Shaping a nanobody against translation initiation factor IF-1

The target was IF-1, a small protein that helps bacterial ribosomes begin translation, here from the Terrabacteria group. Its site consisted mainly of beta strands and the loops beside them.

Target sequence: MSATEERELEGTVVEVLPKAMFRVRLSKGGEVFAHVSGDVKSLITRVLPGDRVRLELSPYHPGRGRIVTVVSRQSTS

Starting nanobody: QVQLVESGGGLVQAGGSLRLSCTASGYGFSKFNLAWYRQAPGKERELVAAIIGNVVTLYADSVKGRFTISRDNTKNTVSLQMDSLKPEDTAVYYCNAFRPNTETGDIEYFWGQGTQVTVSS

Co-folded model of the target and the binder:
């Protein structure tokens, strides 16, 4: 795999699945399965439906990605 | 189920162009992610390009800048524009539709029968 620039994609977790798998709806459209990468598992222990995430798609299995960041929801009330 | 039929393959000289097309029948085309794969004799099938949803695209390094994947949800088609073709692009090209299946926890895949692309020097 080359060092070609990869764009992080944003999405919303729509379903939490067994074995730390997540169905994610991308903000630009489409759905993929995603997992939390090993480095961030200790930091992301509470991924819930509705959470916004950033993820990278697999160049080999494009229906799969890895969550690299969870973006916290903020209230304005 | 989704049924996929490829067209547009053929023989072309190196440096030439071809446009592959794949037409889907069945419900829910717009809910599928789409891809093109290829397989040369004696080699494993490899991803060429994918479009996730309507706008997110992925390309194999060997085809970046030369190939463009697109979809048309009103015609239920996915296309692969192939420019600057090389002899190493010679392969059978397969249309692929895929989506998460949460009942199985796996990706559900549907495949076309393939179309031959041959690039002569």
């Amino acid at each position: 795999m080359s060092a070609t620039e990869e764009r992080e994609l944003e999405g919303t977790v729509v379903e939490v699945l067994p074995k730390a798998m997540f169905r994610v709806r991308l903000s630009k459209g489409g759905e993929v399965f995603a997992h939390v990468s090993g480095d961030v598992k200790s930091l992301i222990t509470r991924v819930l439906p509705g959470d916004r995430v950033r993820l990278e798609l697999s160049p080999y299995h494009p229906g799969r990605g890895r969550i690299v960041t969870v973006v916290s929801r903020q209230s304005t009330s | 189920q989704v049924q996929l039929v490829e067209s547009g393959g053929g023989l072309v000289q190196a440096g030439g162009s071809l446009r592959l097309s794949c037409t889907a029948s069945g419900y829910g085309f717009s809910k599928f992610n789409l891809a093109w794969y290829r397989q040369a004799p004696g080699k494993e099938r490899e991803l060429v390009a994918a479009i996730i949803g309507n706008v997110v695209t992925l390309y194999a390094d060997s085809v970046k800048g030369r190939f463009t994947i697109s979809r048309d949800n009103t015609k239920n088609t996915v296309s692969l524009q192939m420019d600057s073709l090389k002899p190493e692009d010679t392969a059978v090209y397969y249309c692929n539709a895929f989506r998460p299946n949460t009942e199985t926890g796996d990706i559900e895949y549907f495949w076309g029968q393939g179309t031959q692309v041959t690039v002569s020097s």

Numbering ran sequentially along each chain, without an antibody scheme. The starting binder, our first baseline, gathered CDR2 and CDR3 side chains around target Pro62, while CDR3 also covered target Phe33. All structures and binding outcomes came from computation, and none was measured.

Design 1. Three CDR3 replacements came together: phenylalanine 98 to glutamine, proline 100 to isoleucine and threonine 102 to asparagine. Phe98 had rested on target Pro62 and Gly63, Pro100 on target Glu31, Val32 and Phe33, and Thr102 on target Glu15, Leu17, Arg23 and Phe33. The result was a looser predicted binder than the baseline. No reliable pose emerged, and no single replacement could be blamed.

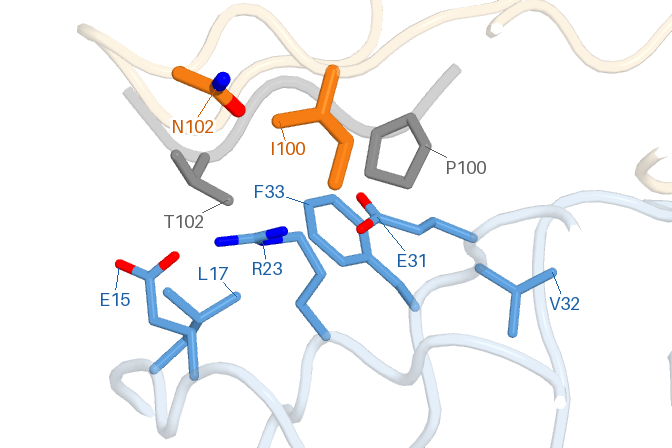
Proline 100 to isoleucine and threonine 102 to asparagine, overlaid on the baseline pose near target Arg23 and Phe33, with old side chains gray, new ones orange and target residues blue. These views use one predicted model apiece and draw its polar contacts as dashes; only those that persist from model to model count as bonds in the text.

Design 2. Next came phenylalanine 98 to lysine, proline 100 to valine and isoleucine 107 to leucine. Beyond the contacts just described, this involved Ile107's packing against target Phe33, Gly63 and Arg64. Predicted binding strength seemed far lower than the baseline's. The placement was uncertain; a charge in place of the ring on target Pro62 was one possible cause.

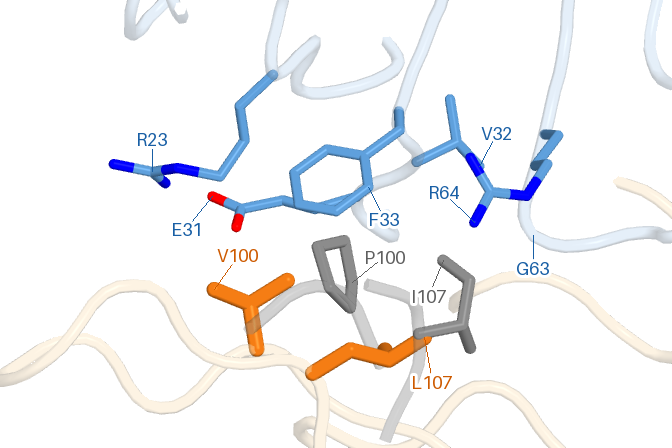
Proline 100 to valine and isoleucine 107 to leucine, overlaid on the baseline pose near target Phe33 and Arg64.

Design 3. We changed glycine 53 to proline in CDR2, where the glycine had grazed target Gly29 and Gly30. The replacement greatly loosened modelled binding. No dependable pose remained, perhaps because proline restricts a backbone that glycine leaves free to turn.

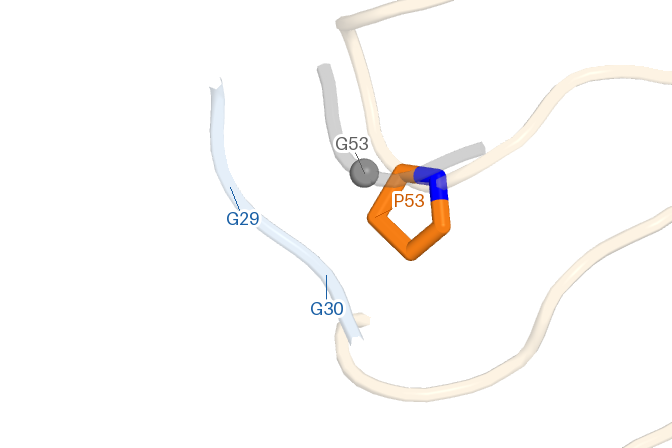
Glycine 53 to proline, beside target Gly29 and Gly30.

Design 4. Changing aspartate 106 to asparagine neutralized a CDR3 residue that had formed a salt bridge with target Arg64. The computed call was no real difference, and the baseline stayed. Asn106 only brushed target Phe33 and Arg64, while binder Ile52 and Leu58 lost contact with target Leu26 and Leu57, respectively. The bridge apparently added little here, as is common for exposed ion pairs.

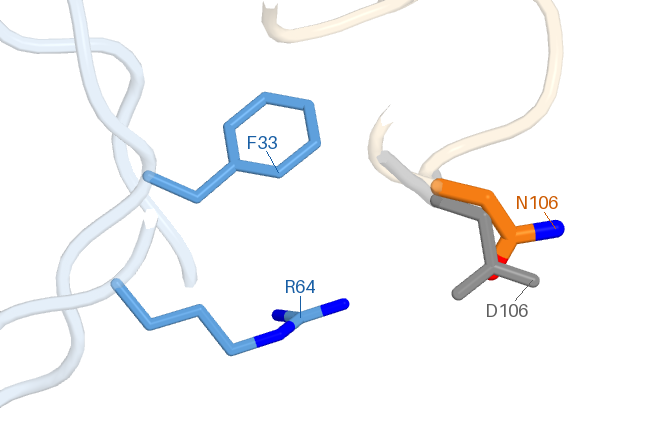
Aspartate 106 to asparagine, with target Phe33 and Arg64.

Design 5. We changed proline 100 to leucine, at the CDR3 position lying on target Glu31, Val32 and Phe33. Predicted affinity stood above the baseline's, and this became the new baseline. Leu100 kept those partners and reached target Arg23, probably covering more nonpolar surface. The gain came despite losing binder Asn33's hydrogen bond to the target Glu31 backbone and the same two CDR2 contacts as in design 4.

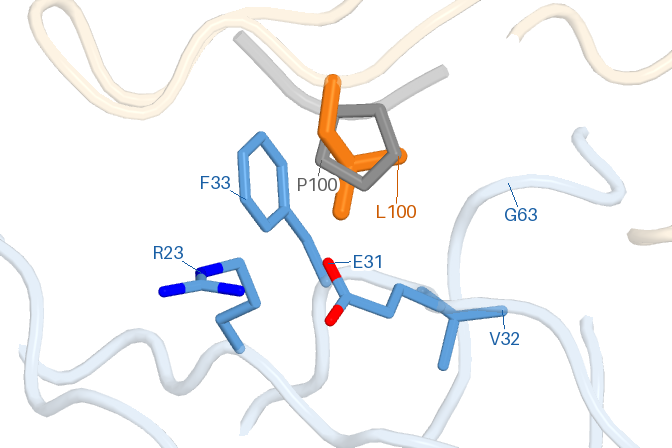
Proline 100 to leucine, with target Arg23, Glu31, Val32 and Phe33.

Design 6. Changing leucine 100 to phenylalanine put a ring where leucine had met target Arg23 and Glu31 through Phe33. This gave a weaker predicted binder than the baseline. Its pose was unresolved, but a broad, rigid ring may have been too bulky for that patch.

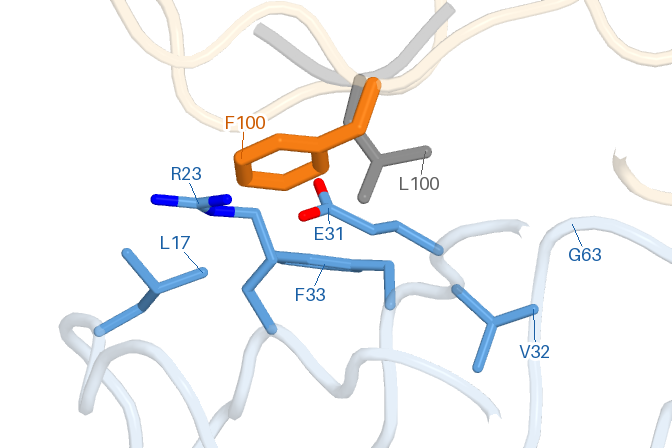
Leucine 100 to phenylalanine, near target Arg23, Val32 and Phe33.

Design 7. In CDR2 we changed threonine 57 to tyrosine; the threonine had only skimmed target Glu6. Computed binding seemed weaker than the baseline's. Tyr57 made the same faint contact. Binder Tyr37 gained packing and a backbone hydrogen bond with target Tyr60, while binder Ile52 left target Gly30. These mixed changes did not clearly explain the decline.

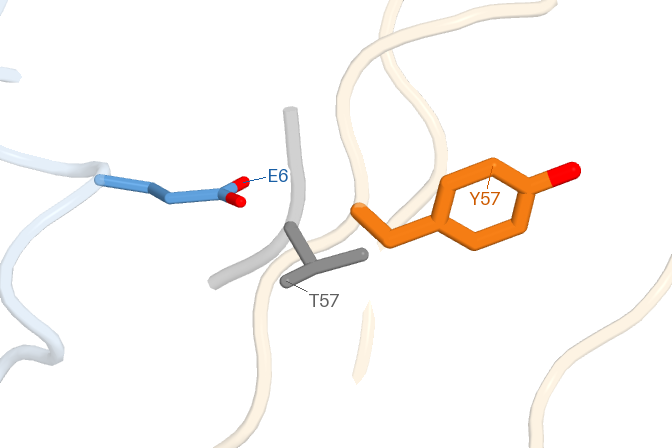
Threonine 57 to tyrosine, beside target Glu6.

Design 8. In CDR1 we changed asparagine 33 to serine, at a residue that now barely reached target Glu31. The replacement roughly preserved predicted binding and was not carried forward. Ser33 had no consistent partner, although binder Tyr37 hydrogen-bonded to the target Tyr60 backbone. There had probably been little to lose at position 33.

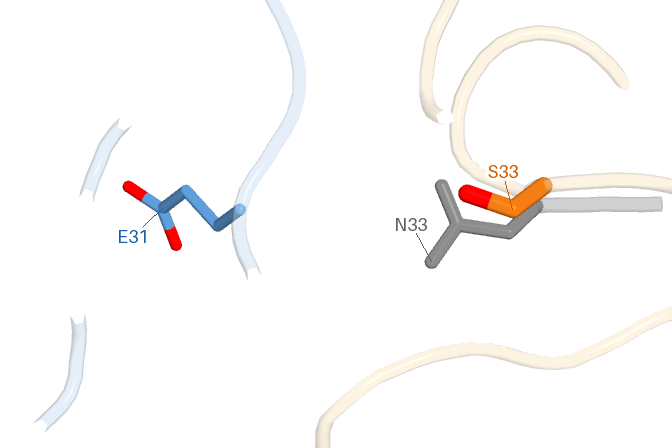
Asparagine 33 to serine, near target Glu31.

Design 9. We combined glycine 53 to aspartate, valine 56 to alanine and threonine 102 to arginine. Gly53 had grazed target Gly30, Val56 had packed against target Leu9 and Leu26, and Thr102 against target Arg23 and Phe33. The computed verdict was far worse. No convincing pose was found. A constrained turn, lost hydrophobic packing or repulsion from target Arg23 could each have contributed.

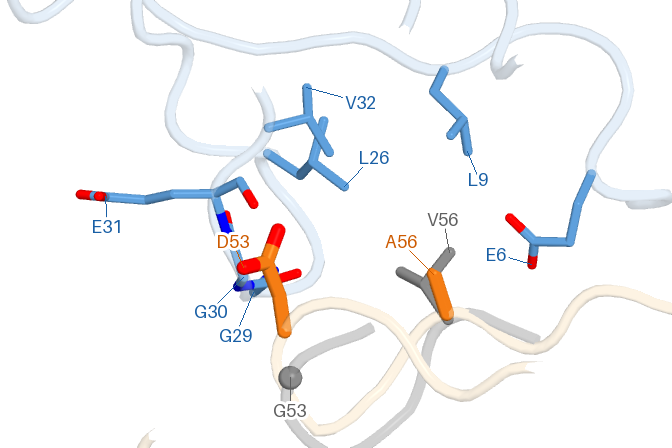
Valine 56 to alanine and glycine 53 to aspartate, overlaid on the baseline pose near target Leu9, Leu26 and Gly30.

Design 10. Changing isoleucine 52 to leucine moved one branch of a CDR2 side chain that had contacted target Gly30 and Pro62. Predicted affinity fell far below the baseline's. The binder had no trustworthy placement. Since the two residues are isomers, shape was the likely issue, either in the fit or in how beta branching supported the binder's strand.

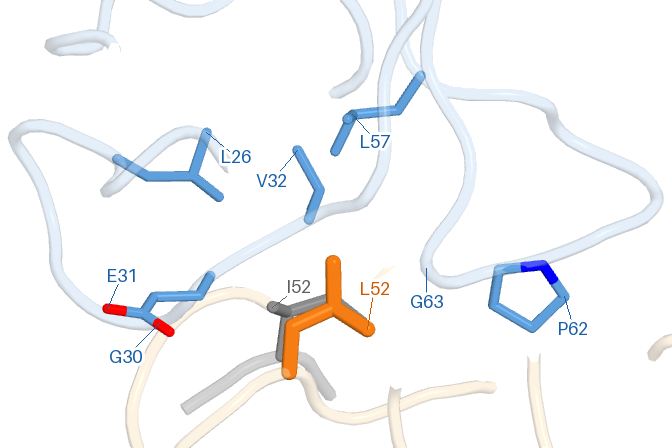
Isoleucine 52 to leucine, near target Gly30, Val32 and Pro62.

Design 11. We made alanine 50 to valine, glycine 53 to glutamate and phenylalanine 98 to leucine. Ala50 had touched target Pro62, Phe98 target Pro62 and Gly63, and Gly53 had skimmed target Gly30. The resulting binder was predicted to be much looser. With the pose in doubt, disturbed packing around target Pro62 could not be separated from loss of the glycine.

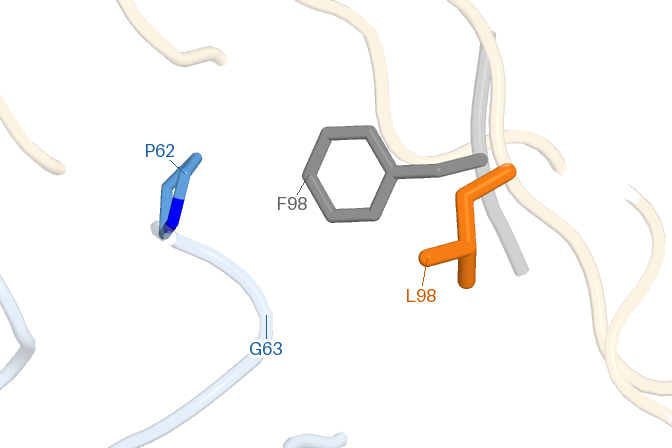
Phenylalanine 98 to leucine, overlaid on the baseline pose at target Pro62 and Gly63.

Design 12. Changing leucine 100 to valine shortened the side chain covering target Arg23 and Glu31 through Phe33. Modelled binding strength seemed lower than the baseline's. No firm pose appeared. Valine remained hydrophobic but presumably lacked leucine's reach.

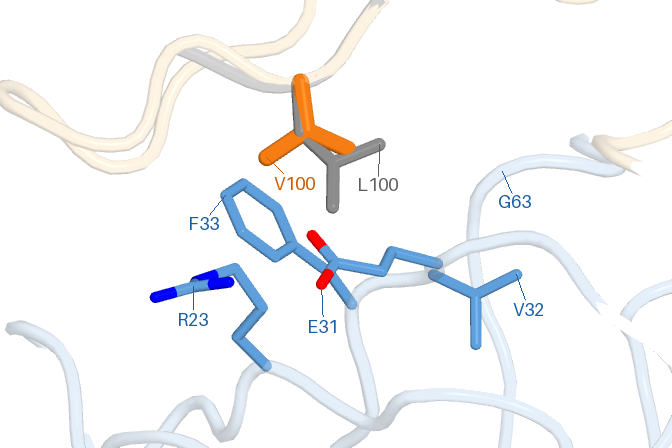
Leucine 100 to valine, near target Arg23, Val32 and Phe33.

Design 13. Changing leucine 100 to glutamate brought a negative charge to that same patch. The replacement sharply loosened predicted binding. The pose was unreliable. Any attraction to target Arg23 was plausibly outweighed by burying a carboxylate near target Glu31 and the nonpolar Val32 and Phe33.

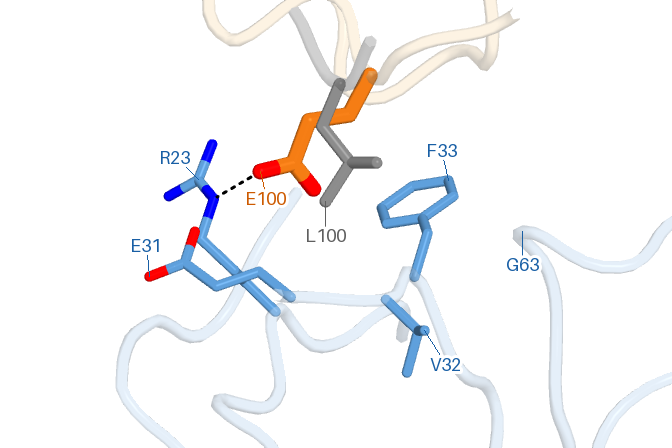
Leucine 100 to glutamate, near target Arg23, Glu31 and Phe33.

Design 14. In CDR3 we changed glycine 105 to tyrosine, where glycine had made only glancing contact with target Phe33 and Arg64. The computed call was better, making this the baseline. Tyr105 settled against target Leu17 and Pro18, probably helping by covering additional hydrophobic surface. Binder Asp106 regained its salt bridge with target Arg64, and binder Tyr37 hydrogen-bonded to the target Tyr60 backbone.

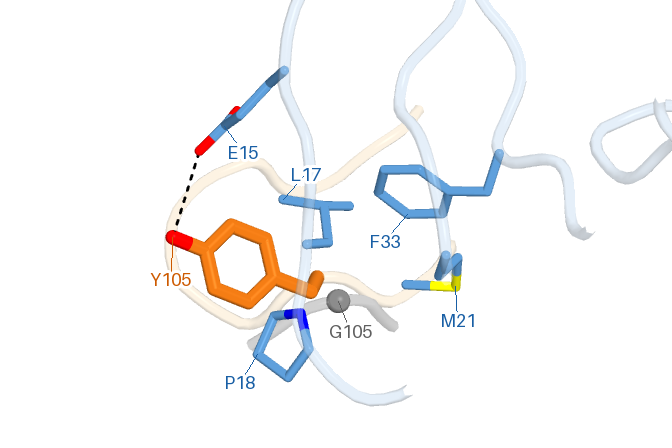
Glycine 105 to tyrosine, with target Leu17, Pro18 and Met21.

Design 15. We made threonine 57 to tyrosine on this baseline, where the threonine had brushed target Ser2, Thr4, Glu5 and Glu6. Expected affinity stood below the baseline's. Tyr57 packed against target Ala3, and binder Leu47 against target Tyr60. The added contacts did not explain the loss, although a chain end is often mobile and may offer little support.

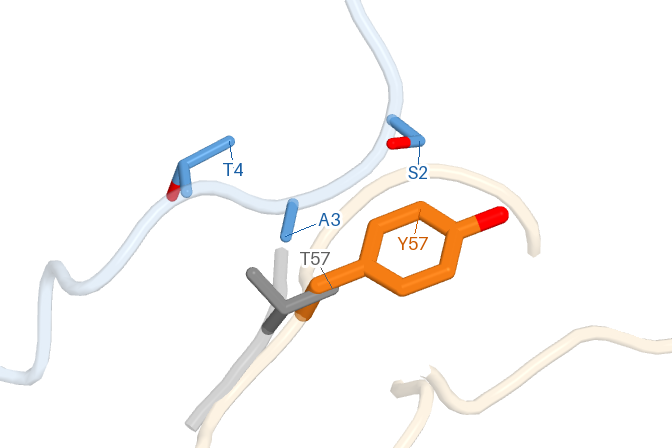
Threonine 57 to tyrosine, near target Ser2, Ala3 and Thr4.

Design 16. We combined valine 55 to threonine, leucine 58 to phenylalanine and leucine 100 to arginine. In CDR2, Val55 had grazed target Lys28 and Leu58 had packed against target Leu57 and Pro62; Leu100 had covered its usual patch. This was a far looser predicted binder, with no credible pose. A positive charge beside target Arg23 was suspect, as was crowding at target Pro62, but neither was tested alone.

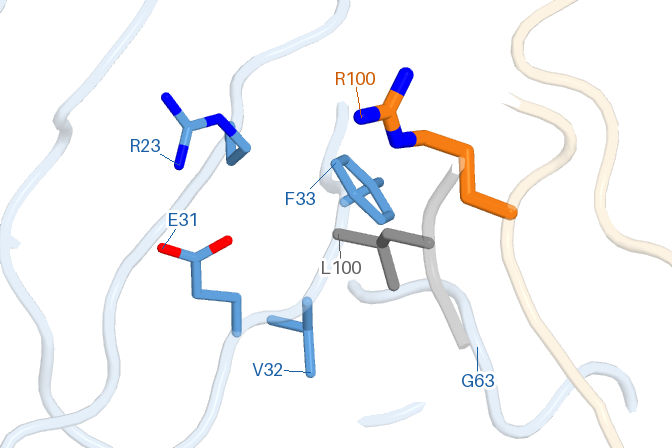
Leucine 100 to arginine, near target Arg23, Glu31 and Phe33.

Design 17. We made valine 55 to glycine, threonine 57 to tyrosine and, in CDR3, tyrosine 109 to histidine. The old residues had only lightly touched the target, at Lys28, the N-terminal segment and His61, respectively. Predicted binding strength seemed higher, and all three entered the baseline. Gly55 and Tyr57 merely skimmed target Lys28 and Glu6, and His109 had no steady partner. Binder Ile52 gained target Val32, while binder Tyr37 lost its hydrogen bond. Since Tyr57 alone had fared worse, the gain presumably required at least one companion replacement, perhaps through a subtle shift of CDR2.

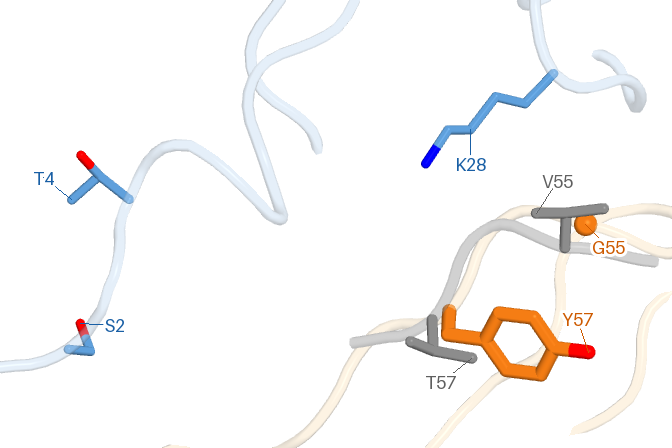
Threonine 57 to tyrosine and valine 55 to glycine, near target Ser2, Thr4 and Lys28.

Design 18. We combined glycine 55 to alanine, phenylalanine 98 to asparagine and tyrosine 105 to lysine. Gly55 had brushed target Lys28, Phe98 had rested on target Pro62, and Tyr105 on target Leu17, Pro18 and Met21. Together they loosened modelled binding. Lys105 kept tyrosine's partners, Ala55 grazed target Glu6 and Lys28, and Asn98 scarcely reached target Pro62. Binder Ile52 left target Val32 and binder Leu58 left Pro62, though binder Tyr37 and Leu47 gained target Pro62 and Tyr60, respectively. Weaker central packing was a plausible cause, but no replacement was isolated.

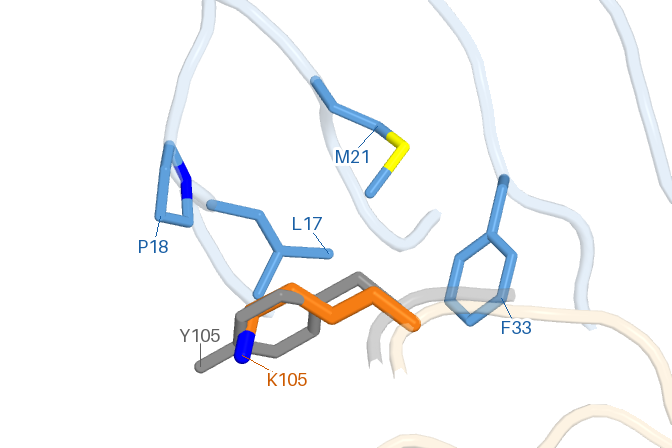
Tyrosine 105 to lysine, with target Leu17, Pro18 and Met21.

The best overall was design 17, carrying Gly55, Tyr57, Leu100, Tyr105 and His109. It was predicted to bind far better than the start, with moderate confidence in its interface.

Final nanobody: QVQLVESGGGLVQAGGSLRLSCTASGYGFSKFNLAWYRQAPGKERELVAAIIGNGVYLYADSVKGRFTISRDNTKNTVSLQMDSLKPEDTAVYYCNAFRLNTETYDIEHFWGQGTQVTVSS

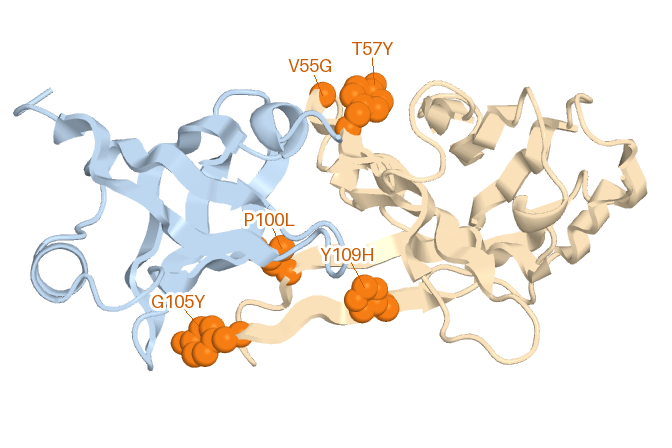
The final complex, with the target pale blue, the binder pale orange and side chains differing from the start as orange spheres.

What did this target want? The predictions favored closely fitted nonpolar side chains. Binder Leu47, Ala50, Ile52, Leu58 and Phe98 surrounded target Pro62, binder Val56 covered target Leu9 and Leu26, and binder Ile107 met target Phe33, Gly63 and Arg64. The clearest preferences were isoleucine over leucine at binder position 52, leucine at 100 against target Arg23 and Glu31 through Phe33, and tyrosine over glycine at 105 against target Leu17, Pro18 and Met21.

Polar contacts completed the interface. Binder Asp61 and the Tyr59 backbone engaged target Arg7, despite the like charge of binder Lys64 nearby, and binder Asp106 paired with target Arg64, a bridge that had seemed dispensable when tested.

The predictions disfavored valine, phenylalanine or a charge at binder position 100, and tyrosine at 57 on its own. They also favored keeping Gly53 and Phe98, although, apart from proline at 53, those positions were changed only in combinations.